# Editing a minibinder against VapC9

The target was the VapC9 PIN-like domain-containing protein.

Target sequence: MKIILDTNFLMGVSQFNLDVFLELKGHDLRTVNGVIRELKKHAEGNGKKAQAAKFALKLVKSKGLKVLYSKEKDTDEAIVEYAKKGYAVATQDRLLRTNSKKLGATVIYIRQKRYLVVE

Starting binder sequence: QTIIMTIPEEDLDGSPESRRRIRAWEREFIAEARRLGLSPAAIARARRRIDRILDEERGRPYAVVRISAADV

Co-folded model of the target and the binder:
Amino acid sequence: MKIILDTNFLMGVSQFNLDVFLELKGHDLRTVNGVIRELKKHAEGNGKKAQAAKFALKLVKSKGLKVLYSKEKDTDEAIVEYAKKGYAVATQDRLLRTNSKKLGATVIYIRQKRYLVVE
Amino acid sequence: QTIIMTIPEEDLDGSPESRRRIRAWEREFIAEARRLGLSPAAIARARRRIDRILDEERGRPYAVVRISAADV
């Protein structure tokens, strides 16, 4: 299954001490250029959110996560573009989950800071 | 539908505190599995796997528990 990982989902690895790459082993994990842009912006800040973003950027590099291109400035619209092409969507954003499911996409999210739900 | 839980190495130390945390996570995990309509048989298998994980005396780097609609 091809899966696009959203900004807040990637940051969940360090925020929740959750190895999503292990839990989703065997799937084709990707992201979009807008997510990279958002992570870099968060990484410029301070505190736990910035550290989670820095860690997520390191994971993208170390795991060799493919970065898909979209011209959409809105990251959610970029993800929806690929969801229409049969990509599953991994996101913490309730609205993006709902919109992705309306398109027939599989959605993946972290619940209770501990487990992945795939529906 | 599928639900997946990972138990990290620091919680697999055999201590009463770690056992209590894992049982609390199990309770929430099973509640979510039921909400998703996953079969009682698949849930029972996951509970048995958690029991085995908690009873193992050798350390492991992590444990993964999965319940899927494809697992009957």

The structures and effects on binding described here were computed, so they are plausible predictions rather than measurements.

## Step 1: p.Glu10Ala/p.Glu28Asp

The binder's Glu10 lay in a loop and Glu28 in its first helix; neither had assignable contacts, because the starting design could not be placed reliably. With p.Glu10Ala/p.Glu28Asp, binding would probably be improved, and this variant became the running best. Asp28 rested against target Tyr115, while Ala10 had no lasting partner. The shorter acid may have fitted better beside the ring, but the two edits were not separated.

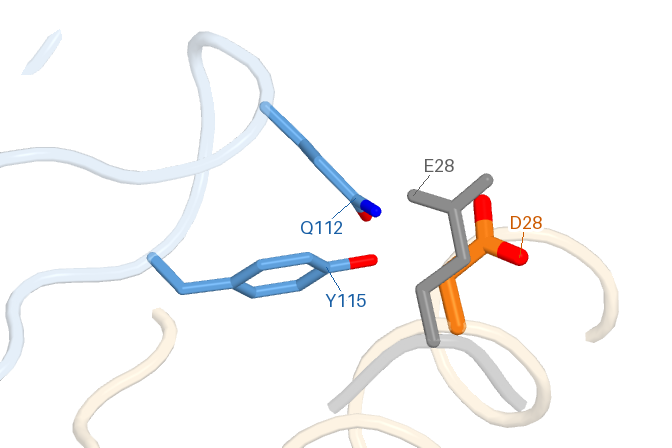
Binder p.Glu28Asp beside target Gln112 and Tyr115, with the old side chain gray, the new one orange and target residues blue, as in all close-ups. These views use one predicted model apiece and draw its polar contacts as dashes; the text goes by what most predictions agree on, which may be fewer bonds.

## Step 2: p.Gln1Phe/p.Phe29Ser

The binder's N-terminal Gln1 touched target Glu119, and Phe29, in the first helix, lay against target Tyr115 and made a backbone hydrogen bond to it. In the prediction, p.Gln1Phe/p.Phe29Ser rendered the binder far less potent. No dependable binding mode remained. Serine would leave a gap where two aromatic residues had met, although Phe1 may have contributed too.

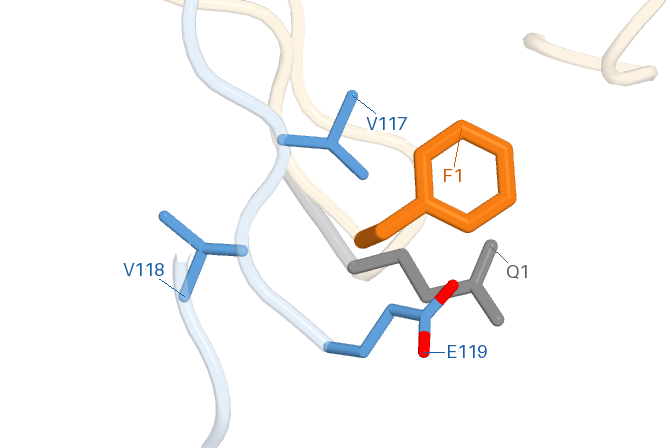
Binder p.Gln1Phe with target Val117, Val118 and Glu119.

## Step 3: p.Asp28Leu/p.Glu32Leu

One helical turn apart on the binder, Asp28 contacted target Tyr115 and Glu32 formed a salt bridge with target Arg111. For the modelled complex, p.Asp28Leu/p.Glu32Leu was a strongly affinity-reducing change. The binder's placement became uncertain. Leucine cannot pair with a guanidinium group as a carboxylate does, which made the lost bridge a natural suspect.

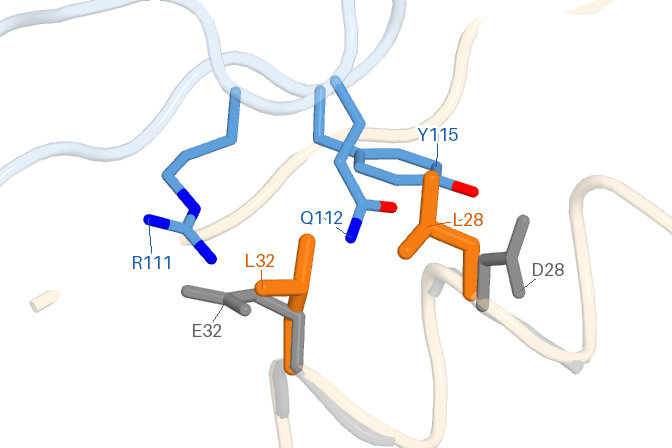
Binder p.Asp28Leu/p.Glu32Leu, overlaid on the earlier design's pose, with target Arg111, Gln112 and Tyr115.

## Step 4: p.Asp28Leu

Here the binder's Asp28, next to target Tyr115, was replaced alone. Once p.Asp28Leu was in the sequence, predicted affinity was about unchanged, and the running best kept aspartate. Leu28 leaned on target Gln112 instead. Position 28 apparently did not need a charge, pointing to the edit at 32 as the main trouble in step 3.

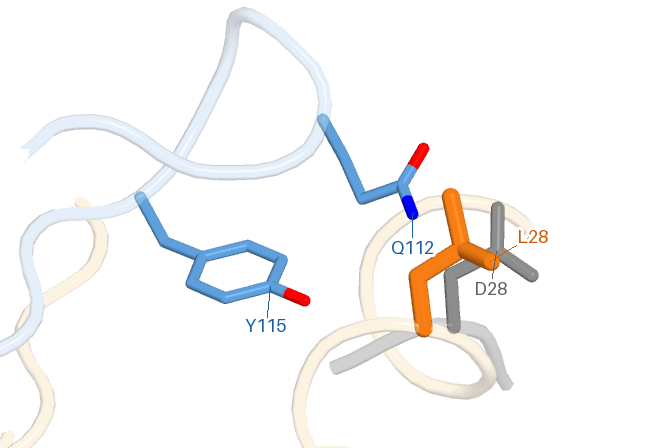
Binder p.Asp28Leu with target Gln112 and Tyr115.

## Step 5: p.Ile3Thr

Ile3, in the binder's first strand, sat against target Tyr115. The binder carrying p.Ile3Thr was predicted to fall far short of the running best. It had no well-defined position on the target. Threonine keeps the β-branch but is smaller and polar, so the loss probably reflected poorer hydrophobic cover for the ring.

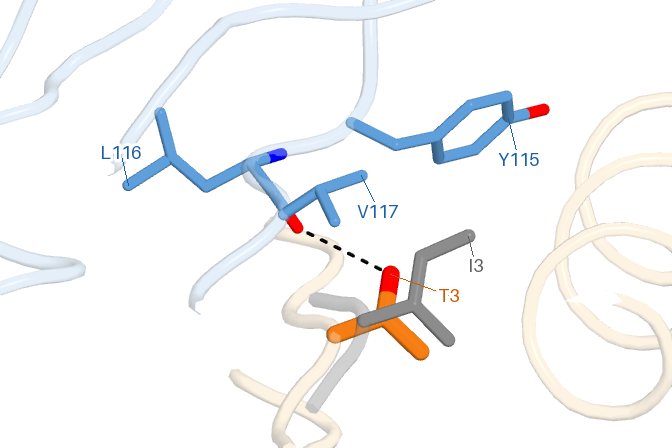
Binder p.Ile3Thr with target Tyr115, Leu116 and Val117.

## Step 6: p.Ile3Leu/p.Phe29Tyr

The binder's Ile3 and Phe29 both met target Tyr115, from strand and helix respectively. With p.Ile3Leu/p.Phe29Tyr, binding would probably be compromised. The complex was no longer modelled with confidence. Moving a branch point and adding a hydroxyl are conservative edits, so the fit around Tyr115 may have been sensitive to shape, though either could have been responsible.

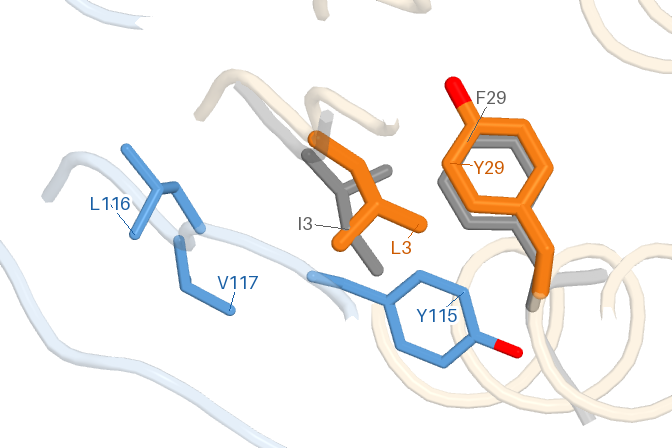
Binder p.Ile3Leu/p.Phe29Tyr with target Tyr115, Leu116 and Val117.

## Step 7: p.Glu32Arg/p.Arg35Glu

The binder's Glu32 paired with target Arg111, while its Arg35, a turn further along, lay close to that same positive charge. Swapping them through p.Glu32Arg/p.Arg35Glu made the binder less potent in the prediction. No reliable arrangement emerged. Arg32 would face a like charge, and an acid at 35 apparently could not compensate.

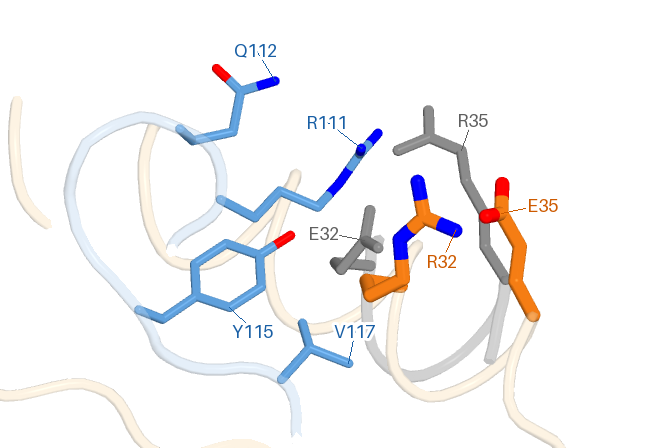
Binder p.Glu32Arg/p.Arg35Glu with target Arg111, Gln112, Tyr115 and Val117.

## Step 8: p.Ile4Ala/p.Arg35Glu

Binder Ile4 touched target Glu23 and Leu116 and shared a main-chain hydrogen bond with the latter; binder Arg35 neighbored target Arg111. The p.Ile4Ala/p.Arg35Glu variant was computed to reduce affinity sharply. The docking became unreliable. Alanine offers less surface and favors a strand less than isoleucine, which may have outweighed any relief of repulsion at 35, if Glu35 helped at all.

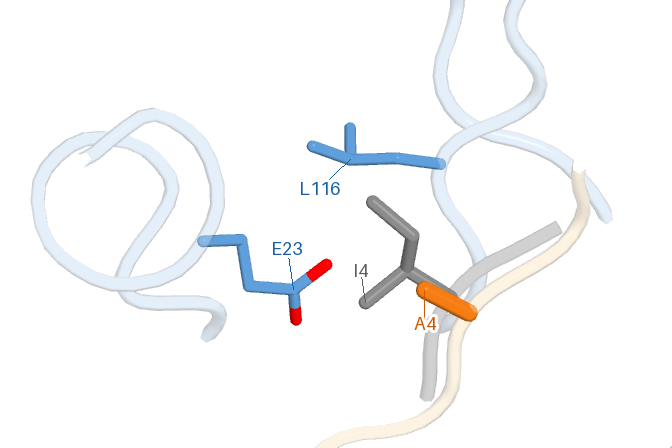
Binder p.Ile4Ala with target Glu23 and Leu116.

## Step 9: p.Gln1Asn/p.Ile4Lys

The binder's Gln1 lay by target Glu119, and its Ile4 by target Glu23 and Leu116. Once p.Gln1Asn/p.Ile4Lys was in place, expected affinity was much lower. The binder could not be positioned with any certainty. Lysine might in principle reach Glu23, but it probably replaced a compact hydrophobic residue poorly; the share due to Asn1 was unknown.

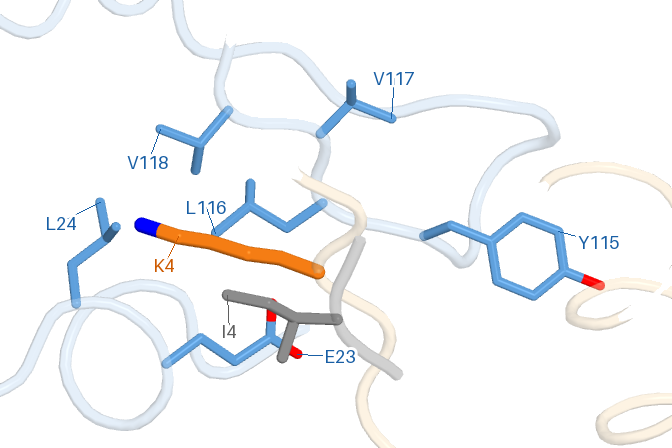
Binder p.Ile4Lys, overlaid on the earlier design's pose, with target Glu23, Leu24 and Tyr115 through Val118.

## Step 10: p.Thr6Ile/p.Arg52Ala

Thr6, in the binder's first strand, touched and hydrogen-bonded to target Glu23 and made a backbone hydrogen bond to target Arg114. Arg52, in its second helix, had no regular target partner. The binder carrying p.Thr6Ile/p.Arg52Ala underperformed the running best in predicted binding. Its orientation was left unresolved. Isoleucine lacks a hydroxyl to offer Glu23, a plausible cause, though losing Arg52 could have affected the binder's own fold.

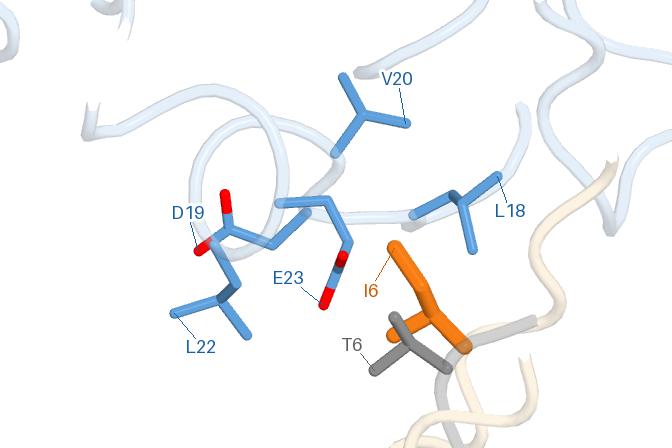
Binder p.Thr6Ile with target Leu18, Asp19, Val20, Leu22 and Glu23.

## Step 11: p.Ile4Asn/p.Thr6Leu

The binder's Ile4 and Thr6 both met target Glu23, with Ile4 also bonded to the main chain of target Leu116. With p.Ile4Asn/p.Thr6Leu, binding would probably be severely compromised. No convincing complex was obtained. The pair inverted the polar and nonpolar pattern on this face and removed two β-branched residues, which may have unsettled the strand as well as its contacts.

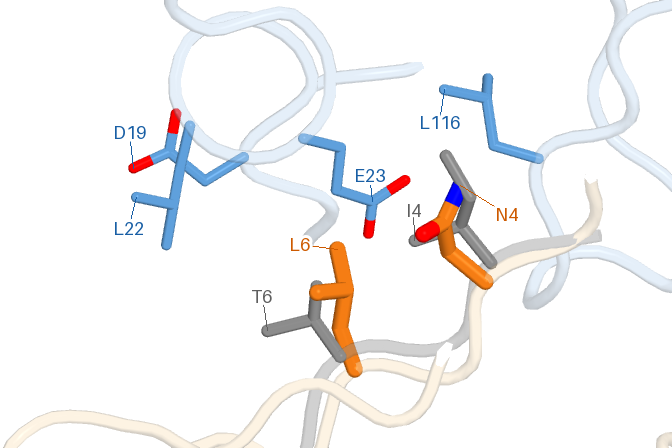
Binder p.Ile4Asn/p.Thr6Leu, overlaid on the earlier design's pose, with target Asp19, Leu22, Glu23 and Leu116.

## Step 12: p.Glu32Asp

The binder's Glu32 lay against target Arg111 and formed a salt bridge with it. In the prediction, p.Glu32Asp rendered the binder far more potent, and this became the running best.

Asp32 kept the bridge and also touched and hydrogen-bonded to target Tyr115. Binder Asp28 gained contact with target Gln112 and a backbone hydrogen bond to Tyr115. In exchange, binder Ile4 lost its packing against target Leu116, and binder Thr6 and Trp25 lost backbone hydrogen bonds to target Arg114 and Tyr115, respectively. Removing one methylene probably held the carboxylate where it could serve both arginine and tyrosine, with the interface resettling around it.

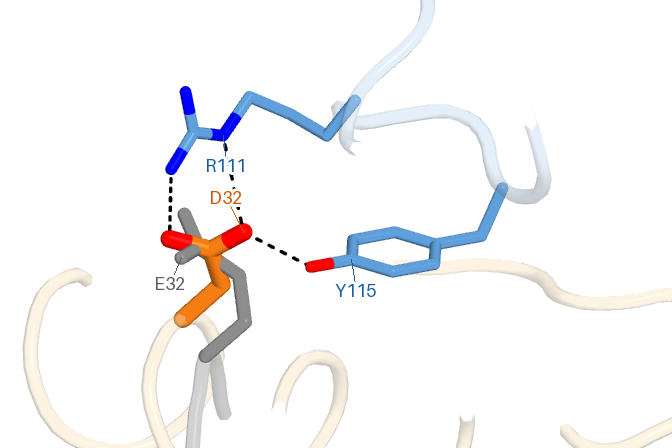
Binder p.Glu32Asp with target Arg111 and Tyr115.

## Step 13: p.Asp32Glu/p.Ile50Leu

Binder Asp32 now engaged both target Arg111 and Tyr115, whereas Ile50, in the second helix, had no persistent target contact. For the modelled complex, p.Asp32Glu/p.Ile50Leu was a strongly affinity-reducing change. Glu32 retained only the salt bridge, and Leu50 stayed off the interface. Binder Asp28 gave up the contacts it had just gained, and Thr6 lost a backbone hydrogen bond to target Glu23. This mirrored step 12, suggesting that the acid's length mattered, though Leu50 was not tested alone.

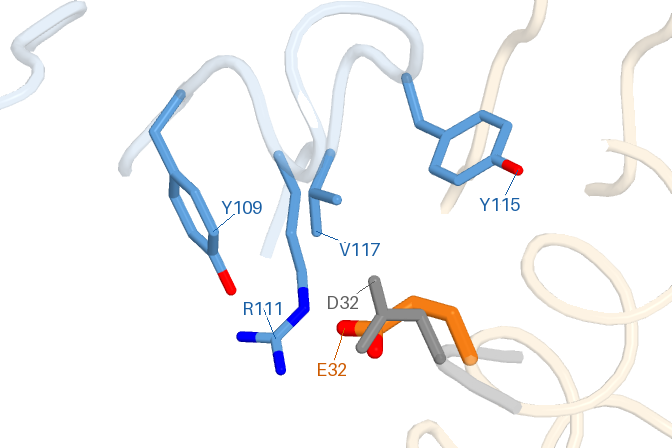
Binder p.Asp32Glu with target Tyr109, Arg111, Tyr115 and Val117.

## Step 14: p.Met5Phe

Met5, in the binder's first strand, nestled against target Arg114 and Tyr115. Once p.Met5Phe was in the sequence, predicted affinity was much lower. Phe5 touched the same two residues, but binder Ile3 lost target Val117, and binder Thr6 lost its backbone hydrogen bond to target Glu23. The rigid ring probably displaced the strand where flexible methionine had been able to adapt.

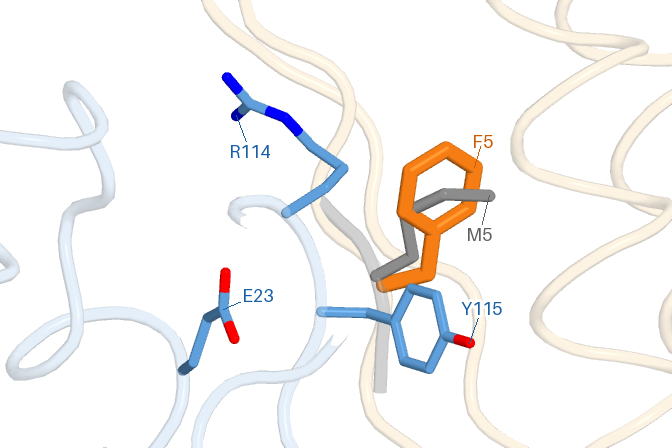
Binder p.Met5Phe with target Glu23, Arg114 and Tyr115.

## Step 15: p.Thr2Glu

The binder's Thr2 lay alongside target Val118, their main chains hydrogen-bonded. The binder carrying p.Thr2Glu was predicted to outperform the running best, and it took over that role. Glu2 kept both interactions, while Arg66, in the binder's second strand, gained a hydrogen bond to the backbone of target Glu23. The unchanged local contacts did not explain the gain, which may have been indirect.

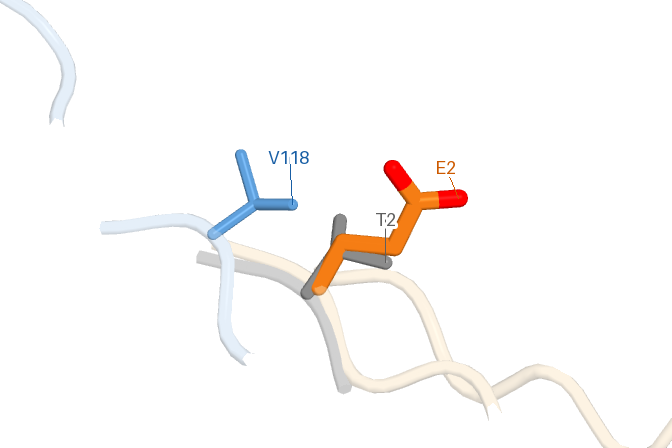
Binder p.Thr2Glu with target Val118.

## Step 16: p.Gln1Leu/p.Tyr62Val

Binder Gln1 touched target Glu119, and Tyr62, in the second strand, rested on Leu22 in a target helix. With p.Gln1Leu/p.Tyr62Val, binding would probably be badly compromised. Both new residues kept those partners, and binder Val64 also reached Leu22. However, binder Glu2 lost its packing with target Val118, and binder Ile3 and Asp28 lost theirs with target Tyr115. The smaller Val62 may have let the binder tilt toward Leu22, although Leu1 could also have disturbed the strand.

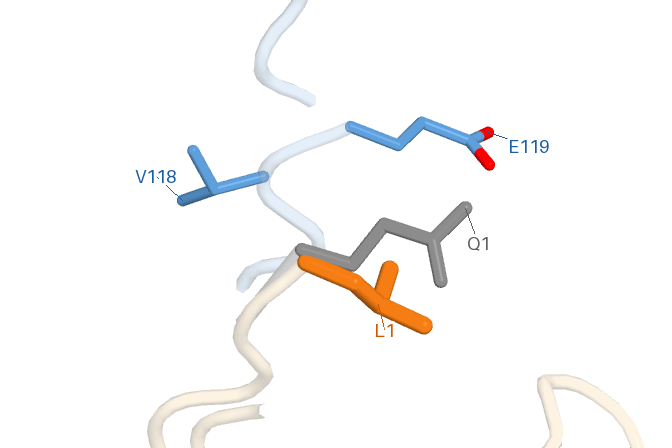
Binder p.Gln1Leu with target Val118 and Glu119.

## Step 17: p.Asp32Glu/p.Arg35Glu

Binder Asp32 linked target Arg111 and Tyr115, and binder Arg35, still near Arg111, was by now hydrogen-bonded to target Tyr109. In the prediction, p.Asp32Glu/p.Arg35Glu left the binder far less potent. A trustworthy binding mode was lost altogether. The longer acid at 32 was already suspect, and glutamate could not donate a hydrogen bond to Tyr109 as arginine can, so both edits may have contributed.

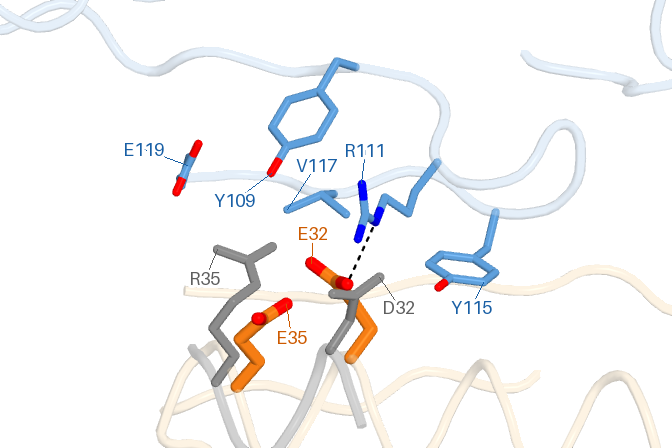
Binder p.Asp32Glu/p.Arg35Glu with target Tyr109, Arg111, Tyr115, Val117 and Glu119.

## Step 18: p.Glu2Gln/p.Leu36Lys

Binder Glu2 paired with target Val118, and Leu36, in the first helix, covered target Val117 and Glu119. The p.Glu2Gln/p.Leu36Lys variant was computed to reduce affinity greatly. Gln2 preserved its contacts, and Lys36 still touched Val117 while adding a hydrogen bond to target Tyr109 and a salt bridge to Glu119. Yet binder Ile3 and Asp28 lost their packing against target Tyr115, and Thr6 its backbone hydrogen bond to target Glu23. The new polar links may have pulled the binder out of position, though losing the charge at 2 could also have mattered.

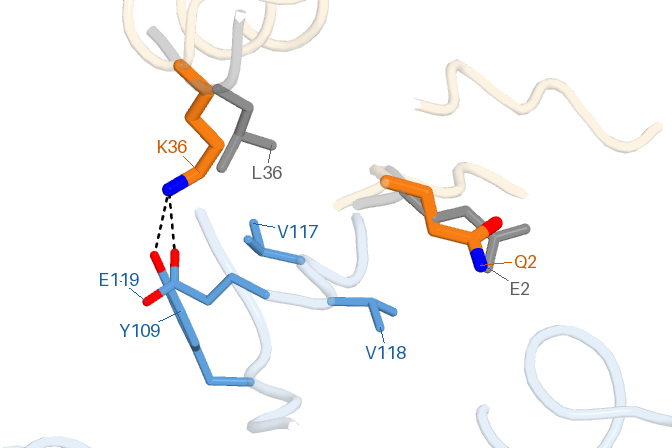
Binder p.Glu2Gln/p.Leu36Lys with target Tyr109, Val117, Val118 and Glu119.

## Step 19: p.Ile3Ser

The binder's Ile3 spanned target Tyr115 and Val117. Once p.Ile3Ser was in place, expected affinity was much lower. Ser3 only grazed target Leu116 and Val117. As with threonine earlier, a small polar side chain seemed unable to fill this hydrophobic site.

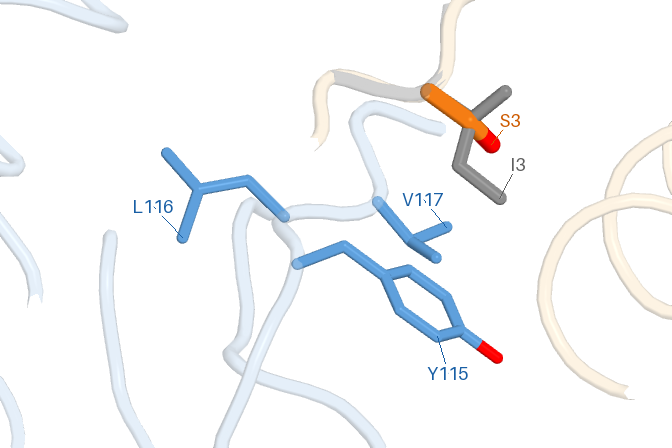
Binder p.Ile3Ser with target Tyr115, Leu116 and Val117.

## The final design and what the target wants

The best design overall came from step 15 and carried p.Thr2Glu/p.Glu10Ala/p.Glu28Asp/p.Glu32Asp. It had a confidently modelled interface and was predicted to bind far better than the start.

Final binder sequence: QEIIMTIPEADLDGSPESRRRIRAWERDFIADARRLGLSPAAIARARRRIDRILDEERGRPYAVVRISAADV

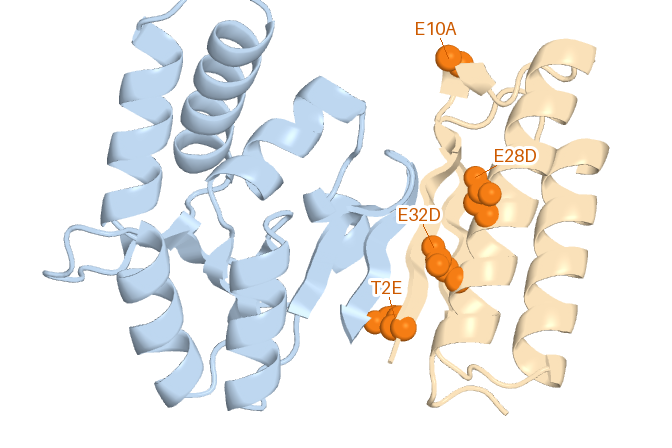
The whole final complex, with the target pale blue, the binder pale orange and side chains that differ from the start as orange spheres.

The predictions favored a binder strand paired with the target's C-terminal strand, through main-chain bonds from binder positions 2 and 4 to target Val118 and Leu116. Along it, they preferred glutamate to threonine at 2, hydrophobic isoleucine at 3 and flexible methionine at 5. Paired edits also supported keeping Ile4 and the hydroxyl of Thr6 beside target Glu23.

Target Tyr115 was the hub, surrounded by binder Ile3, Met5, Asp28, Phe29 and Asp32. The clearest gain came from a short acid at 32, reaching both Tyr115 and target Arg111, while position 28 tolerated leucine when tested. Binder Arg35 by target Tyr109, Leu36 over target Val117 and Tyr62 on target Leu22 seemed worth retaining, though none was edited alone.

The predictions disfavored small polar residues at 3, a rigid ring at 5, and a longer, uncharged or positive side chain at 32. Variants that added peripheral contacts while loosening those around Tyr115 also fared poorly, so preserving that cluster appeared to come first.